# Nanobody mutations against archaeal ribosomal protein eS24

A phenylalanine on a helix, next to a strand carrying both hydrophobic and charged side chains, marks this site on the target, the archaeal small ribosomal subunit protein eS24.

Target sequence: MELQIESKRYNPLLKRTEIHARIVHKRAATPSREDVRNLIASEFGVSKDLVIVHHIRTGFGWTVSKVYAKIYDTLEDLKRVEPEHILRKHGLIQEEVKEGV

Starting nanobody: QVQLQESGGGLVQAGGSLRLSCAASGNISLDLKAGWYRQAPGKEREFVAGINLLDKLKYADSVKGRFTISRDNAKNTVYLQMNSLKPEDTAVYYCAVKEVIRYGSAGDYDYWGQGTQVTVSS

In silico complex, binder last:
């Protein structure tokens, strides 16, 4: 699996780096959101909690997927901006208060 | 075909300055990671400076405060500004570019330049 950066932009209003990338996976299964988050966090030396993978869209032919990812400056900036369903998909909030209740 | 082309090396007196350039050709992207390394005669190649996608900069302790790495995406070029040069900075300087993040092999560079000689006379 290879990830290639197509574009990046720093958004100073939202205090985040916005990344468009492509994944070349050569008929392997589409990478999970978590796999992509781990790869980005490791490569750039940032906490995985600061990395949001908004979507992964597989192109025709199953060889390439498109990724939109965001890297926030702080967790507070991330939680202020991202909607609750995105936070849940990334394990940044609990889905339900079922434990200890 | 030459994929990375360094320029700007040469002979300079101690205390002087040089600016190295590394022009990437073809479809090589400088967006992910670019860096400079150097090799003095009889020594191993050593890291000098690096810049990543987040514009985070890294420098070897021996050059910190004297050298500055920068990147110009419009010209597809990486620069190394070298100030307050010392005779111990004498080396062949190589640029390196990482274009692709590969699972299980983070840290490897994809492309290396041929090198440019920097000689600092006392």
């Amino acid at each position: 699996m290879e990830l290639q950066i197509e574009s990046k932009r720093y958004n100073p209003l939202l205090k985040r780096t916005e990344i468009h990338a492509r994944i070349v996976h050569k008929r392997a299964a589409t990478p999970s959101r978590e796999d992509v988050r781990n790869l980005i966090a490791s490569e750039f030396g940032v906490s995985k909690d600061l990395v949001i993978v908004h979507h992964i869209r597989t192109g025709f032919g199953w060889t390439v997927s498109k990724v939109y990812a965001k890297i926030y400056d702080t967790l507070e900036d991330l939680k202020r901006v991202e909607p609750e369903h995105i936070l849940r998909k990334h394990g940044l909030i609990q889905e339900e208060v079922k434990e200890g209740v | 075909q030459v994929q990375l082309q360094e320029s700007g090396g040469g002979l300079v007196q101690a205390g002087g300055s040089l600016r190295l350039s590394c022009a990437a050709s073809g479809n090589i992207s400088l967006d992910l990671k670019a860096g400079w390394y150097r090799q003095a005669p009889g020594k191993e190649r050593e890291f000098v400076a690096g810049i990543n996608l987040l514009d985070k900069l890294k420098y070897a302790d021996s050059v910190k405060g004297r050298f500055t790495i920068s990147r110009d995406n419009a010209k597809n070029t990486v620069y190394l500004q070298m100030n307050s040069l010392k005779p111990e900075d004498t080396a062949v300087y190589y640029c390196a570019v990482k274009e692709v993040i590969r699972y299980g092999s983070a840290g490897d560079y994809d492309y290396w330049g041929q090198g440019t000689q920097v000689t600092v006379s006392s």

Every structure and every effect on binding here is computed, not measured in a laboratory. Numbering runs sequentially along each chain and follows no antibody scheme.

At the start, the binder's CDR1 and CDR2 loops gather around target Phe44, while CDR3 follows the target's first few residues and reaches Leu39 and Glu43 on its helix. Each design mutates the template, meaning the best sequence so far. Mutations always refer to the binder.

## Design 1: K33Y, N52W, L53W

Against the target, K33Y, N52W and L53W make for an essentially unchanged binder in the prediction. In CDR2, Trp52 hydrogen-bonds to the backbone of target Ser42 and Glu43, while Trp53 leaves target Ile5 and Ile19 for Thr17. CDR1's Tyr33 finds no lasting partner. The pose shifts, and gains seem to offset losses. The starting sequence remains the template.

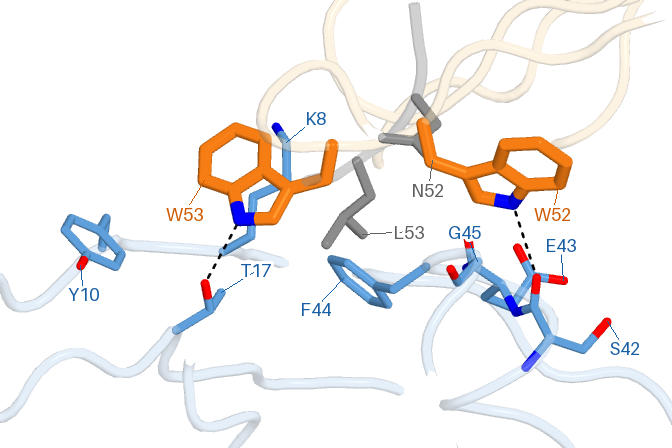
L53W and N52W near target Lys8, Thr17 and Phe44, with old side chains gray, new ones orange and target residues blue. Only one of the repeated predictions is pictured each time, with dashes for its possible hydrogen bonds; only those that persist from model to model count as bonds in the text.

## Design 2: Y103A, A106V

Incorporating Y103A and A106V is predicted to boost affinity. In CDR3, Tyr103 lies against target Met1 and Leu39 and bonds to the Met1 backbone, whereas Ala103 only grazes them. Val106 has no stable contact to replace alanine's faint one with target Glu43. These contacts do not explain the gain. Both mutations enter the template.

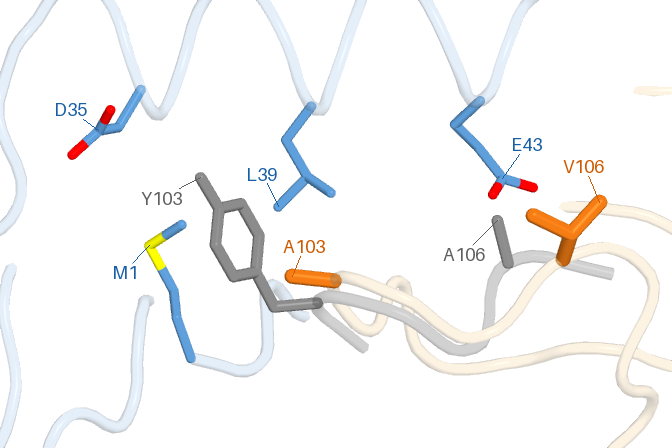
Y103A and A106V near target Met1, Leu39 and Glu43.

## Design 3: D55L, R102P

The short version for D55L and R102P: likely much worse binding, with no reliable pose. CDR2's Asp55 only brushes target Lys8, but CDR3's Arg102 forms a salt bridge with target Glu2. Proline removes that charge and restricts the backbone, a plausible cause, though Leu55 may contribute. Neither is kept.

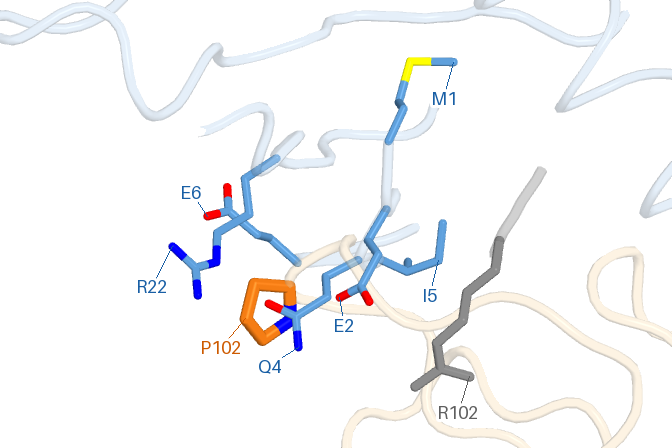
R102P laid onto the earlier design's pose, near target Met1, Glu2 and Gln4.

## Design 4: N52L, L53E, E99Y

Modelling N52L, L53E and E99Y against the target places them far below the template. No dependable complex emerges. In the template, Asn52 rests on target Phe44, Leu53 sits among target Ile5, Ile19 and Phe44, and Glu99 skims target Leu3. Burying glutamate in that hydrophobic patch may be costly, but its effect is not isolated. The template stands.

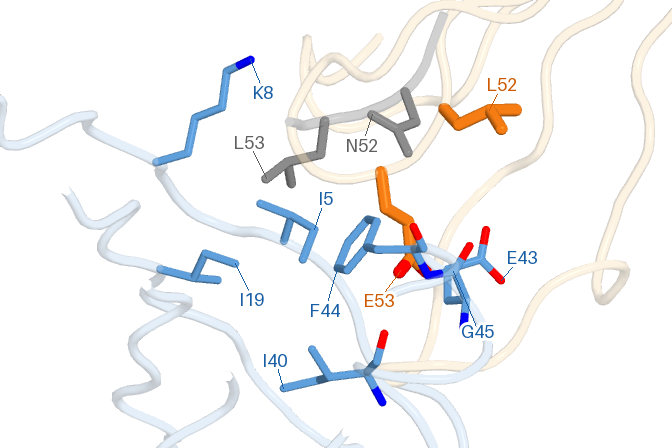
L53E and N52L superimposed on the earlier design's pose, near target Ile5, Ile19 and Phe44.

## Design 5: K56L, R102N

The K56L and R102N pair is worth a look, because it sharply impairs predicted binding and leaves the pose uncertain. CDR2's Lys56 is marginal, just reaching target Gly45 and Val46. Suspicion again falls on position 102, where a short, neutral asparagine cannot replace arginine's salt bridge to target Glu2. Both are dropped.

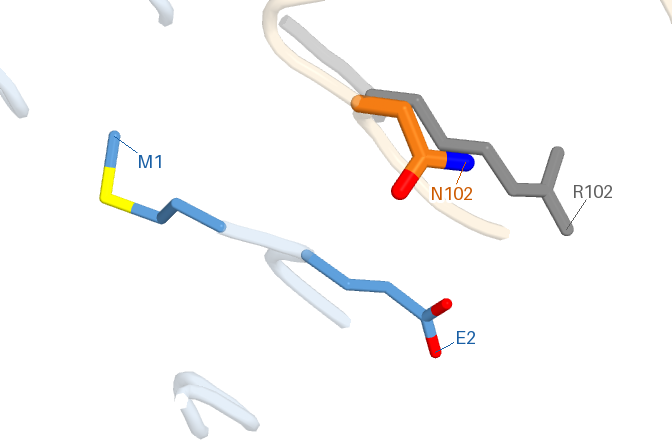
R102N beside target Met1 and Glu2.

## Design 6: D31Q

Introduced into the binder, D31Q gives an improved predicted affinity. CDR1's Asp31 lightly touches target Lys8, while Gln31 brushes along the target strand from Ile5 to Lys8. A longer, neutral amide may better suit a stretch that includes acidic Glu6, although such faint contacts are thin evidence. Gln31 joins the template.

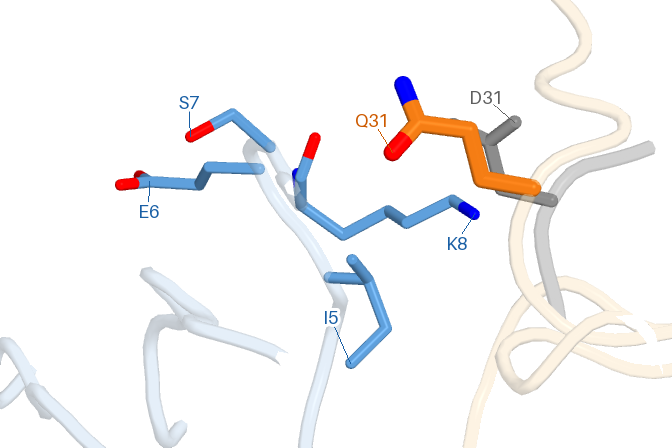
D31Q alongside target Ile5, Glu6, Ser7 and Lys8.

## Design 7: Q31L, L53R, I101L

Q31L, L53R and I101L make for a far worse predicted binder, which cannot be placed with confidence. Arg53 would bring charge into the hydrophobic patch by target Phe44. Leu31 also gives up the amide, and Leu101 reshapes a CDR3 side chain lodged between target Leu3 and Leu39, so the cause is ambiguous. None is carried forward.

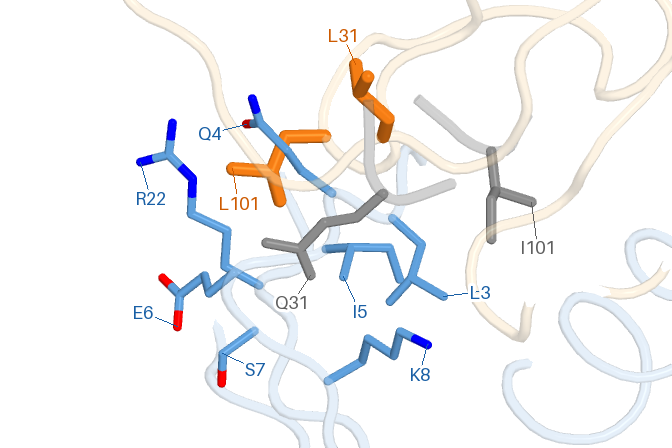
I101L and Q31L laid onto the earlier design's pose, along target Leu3 to Lys8.

## Design 8: Q31N, I101L, R102Q

Incorporating Q31N, I101L and R102Q is expected to reduce affinity greatly. Asn31 gains a hydrogen bond to the backbone of target Glu6, Leu101 keeps the backbone pairing with target Leu3, and binder Lys33 forms a salt bridge with target Glu43. Gln102 still touches target Glu2 but loses the charge pairing, which may contribute to the fall. The template is unchanged.

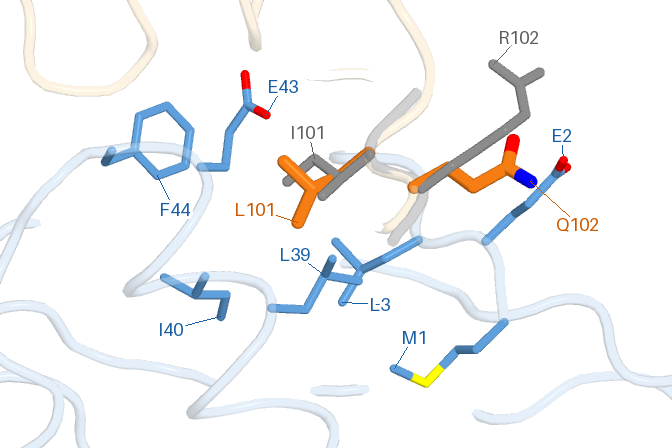
I101L and R102Q near target Glu2, Leu3, Leu39 and Glu43.

## Design 9: L53P, E99N, V100F

In brief, for L53P, E99N and V100F: likely better binding. Pro53 covers less of the target than leucine, but retains the Phe44 contact and the backbone hydrogen bond to Lys8. In CDR3, Asn99 turns a glancing contact into a hydrogen bond with target Gln4, and Phe100 extends valine's packing from target Glu2 to Gln4.

CDR1 also engages the strand, with Asn27 and Ser29 hydrogen-bonding to target Gln4 and Ile5, respectively. A stiffer CDR2, less negative charge near an acidic strand and a broad aromatic face could each help. All three mutations enter the template.

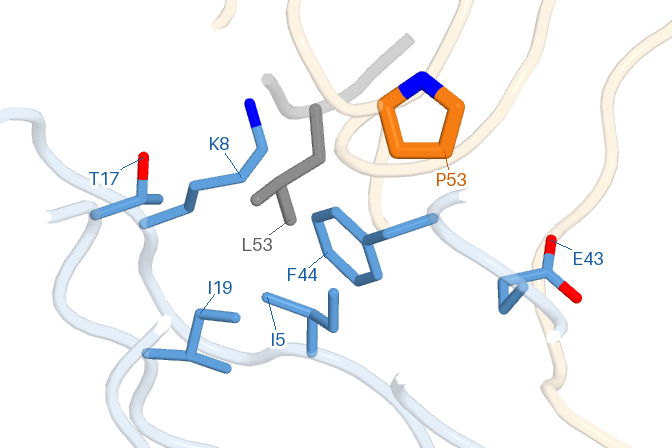
L53P among target Ile5, Lys8, Ile19 and Phe44.

## Design 10: L54F, F100N

The prediction for L54F and F100N places them below the template. CDR2's Leu54 contacts target Phe44, and Phe54 reaches Val46 and Ile71 as well. Asn100 adds a hydrogen bond to target Glu2, while those from binder Asn27 and Asn99 to target Gln4 disappear. Extra bulk at 54 or the missing ring at 100 could be responsible. Neither mutation is retained.

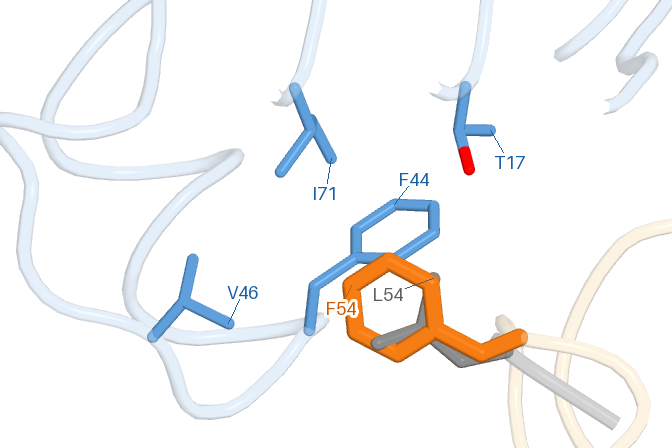
L54F near target Thr17, Phe44, Val46 and Ile71.

## Design 11: I28L, S29F, D55S

I28L, S29F and D55S merit a look, because together they severely impair modelled binding. Position 28 has no stable target contact before or after, and Ser55 gains a hydrogen bond to target Lys8. Phe29 trades serine's bond to the target's Ile5 backbone for packing against Gln4, and binder Gln31 loses its packing. The ring may push CDR1 off the strand. The template stays.

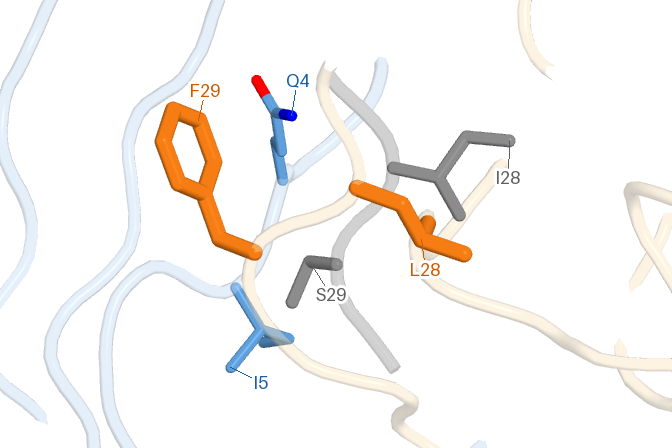
S29F and I28L near target Gln4 and Ile5.

## Design 12: I101L

Introduced alone, I101L gives a compromised predicted affinity. Leucine preserves the backbone bond to target Leu3 and the packing against Leu3, Ile5, Leu39 and Glu43, even adding Ile40. However, binder Phe100 loses contact with target Glu2. Isoleucine's branching near the backbone may seat this loop better, and the template keeps it.

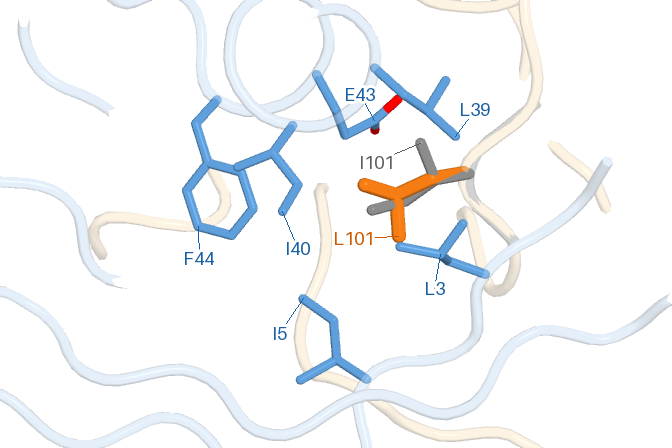
I101L among target Leu3, Ile5, Leu39 and Ile40.

## Design 13: L32F

Against the target, L32F makes for a much poorer binder in the model. CDR1's Leu32 rests against target Ile5 and Glu43, and the ring also reaches Phe44. Despite some gains elsewhere, CDR1's hydrogen bonds to the strand vanish, as does binder Lys98's packing against target Glu43. Phenylalanine may be too large between strand and helix. Leu32 stays.

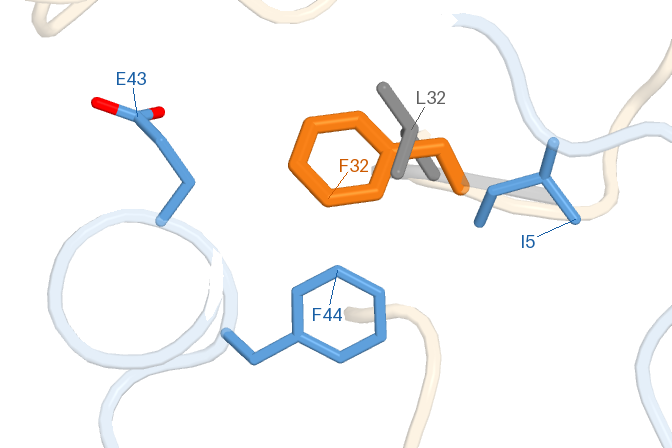
L32F beside target Ile5, Glu43 and Phe44.

## Design 14: A103H, V106I

Incorporating A103H and V106I lowers the computed affinity. His103, like alanine, hardly reaches target Leu39. Val106 by now rests on target Ser42, and Ile106 extends to Glu43, while binder Ile101 loses target Ile5. Added bulk may nudge CDR3 out of place. Both mutations are set aside.

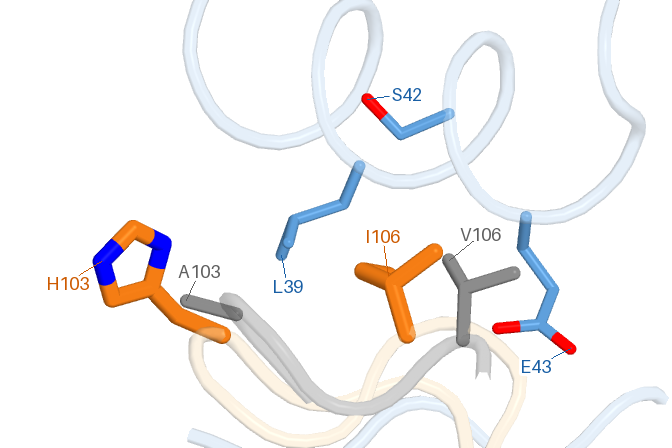
V106I and A103H near target Leu39, Ser42 and Glu43.

## Design 15: A103P

The short version for A103P: likely no change in binding. Proline settles against target Leu39, which alanine only grazes, while binder Asn27 loses its backbone bond to target Gln4. This part of CDR3 appears to tolerate a compact ring. The template keeps Ala103.

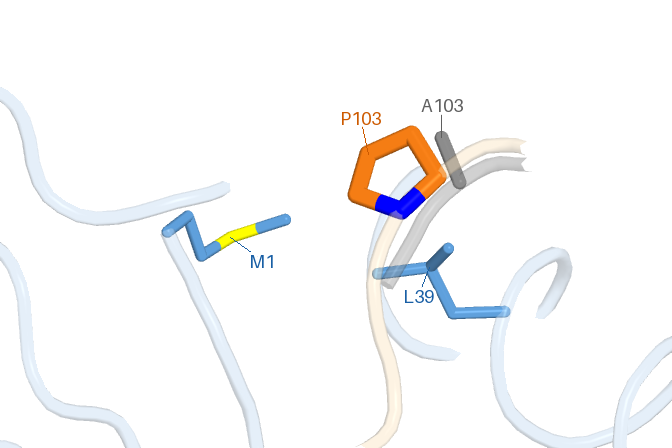
A103P near target Met1 and Leu39.

## Design 16: N99Q

Modelling N99Q places it about level with the template. The longer amide loses its hydrogen bond to target Gln4, and binder Asn27 and Ser29 lose theirs to the strand, while binder Leu32 gains target Phe44. Either the packing compensates or these bonds matter little. Asn99 is retained.

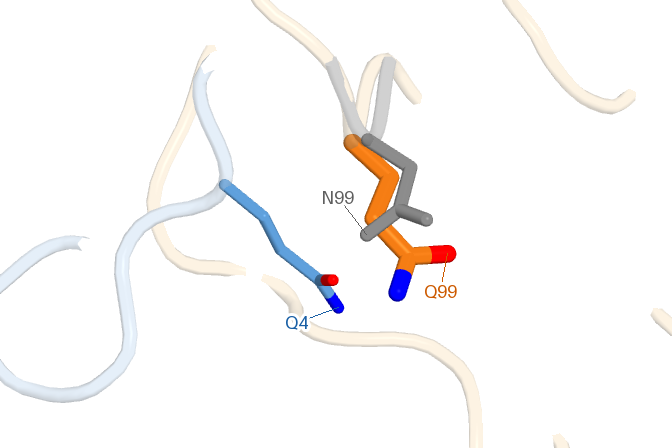
N99Q beside target Gln4.

## Design 17: L54I

L54I deserves a look, because it weakens predicted binding. Either isomer contacts target Phe44. Binder Asn27 and Asn99 lose their bonds to target Gln4, but those also vanish with N99Q at no clear cost, so the contacts leave the result unexplained. Leu54 stays.

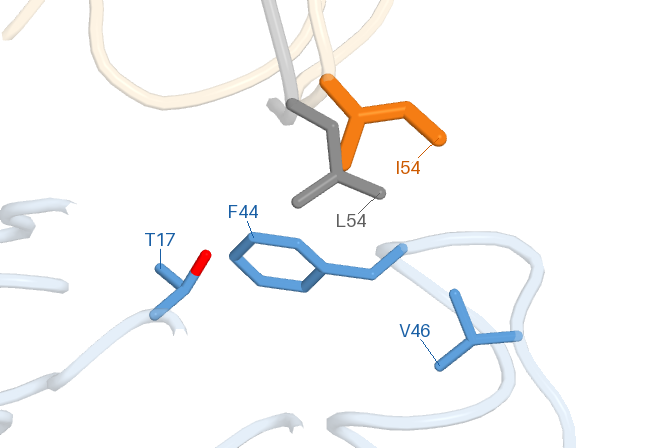
L54I near target Thr17, Phe44 and Val46.

## Design 18: L32K

Introduced into the binder, L32K gives a severely compromised computed affinity and no trustworthy pose. Lysine could in principle pair with target Glu43, but it replaces a leucine that also covers target Ile5. The position probably cannot accommodate a partly buried charge. The template holds.

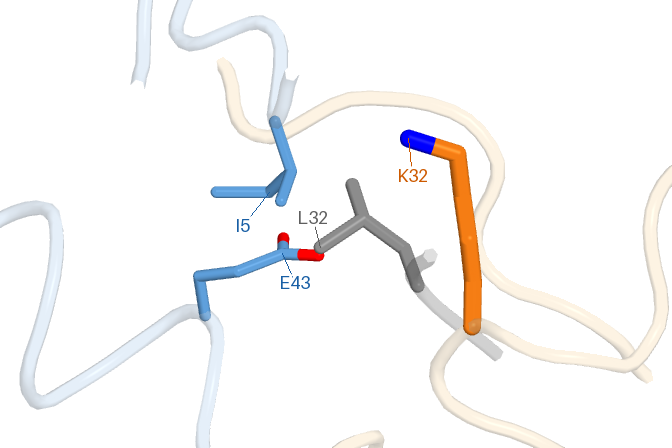
L32K near target Ile5 and Glu43.

## Design 19: N27Y, P53M, L54S

N27Y, P53M and L54S make for a far weaker predicted binder. Tyr27 and Met53 preserve the backbone bonds to target Gln4 and Lys8, and Met53 touches target Glu43 as well as Phe44. Small, polar Ser54 loses leucine's hold on target Phe44, and binder Leu32 leaves target Glu43. Lost hydrophobic cover or lost proline rigidity may be the cause. None is adopted.

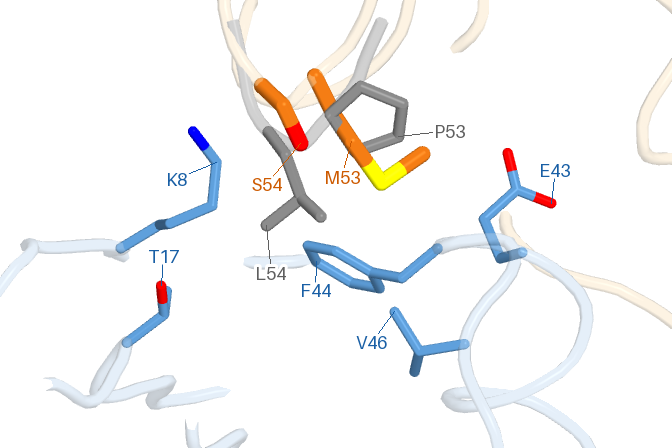
P53M and L54S near target Lys8, Glu43 and Phe44.

## What this target wants from a binder

The best sequence is design 9, carrying D31Q, L53P, E99N, V100F, Y103A and A106V. It is predicted to bind far better than the start, with a confidently modelled interface.

Final nanobody: QVQLQESGGGLVQAGGSLRLSCAASGNISLQLKAGWYRQAPGKEREFVAGINPLDKLKYADSVKGRFTISRDNAKNTVYLQMNSLKPEDTAVYYCAVKNFIRAGSVGDYDYWGQGTQVTVSS

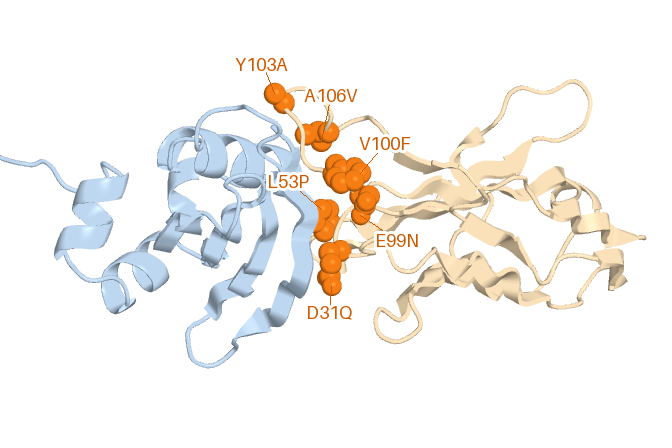
The whole final complex, with the target pale blue, the binder pale orange and side chains that differ from the start as orange spheres.

The predictions favor closely fitted hydrophobic side chains where the target's strand meets its helix. Binder Leu32 covers target Ile5, binder Pro53 and Leu54 meet target Phe44, and binder Ile101 pairs with the backbone of target Leu3 while reaching Leu39. Shape matters, since even exchanging leucine and isoleucine at 54 or 101 lowers predicted affinity.

Around this core, the favored design sets positive charges against the target's acids: binder Arg102 with target Glu2, and binder Lys98, never varied, with target Glu43. Along the strand, the predictions prefer glutamine to aspartate at binder position 31. Binder Asn99 and Phe100 are favored in combination with Pro53, and glutamine serves about equally at 99. Compact alanine or proline suits 103, alongside Val106.

The predictions argue against phenylalanine or lysine at binder position 32. Less directly, because other mutations accompany them, they also disfavor charge at 53, bulk at 29 and replacing Arg102. Extra contacts alone are a poor guide to better predicted binding.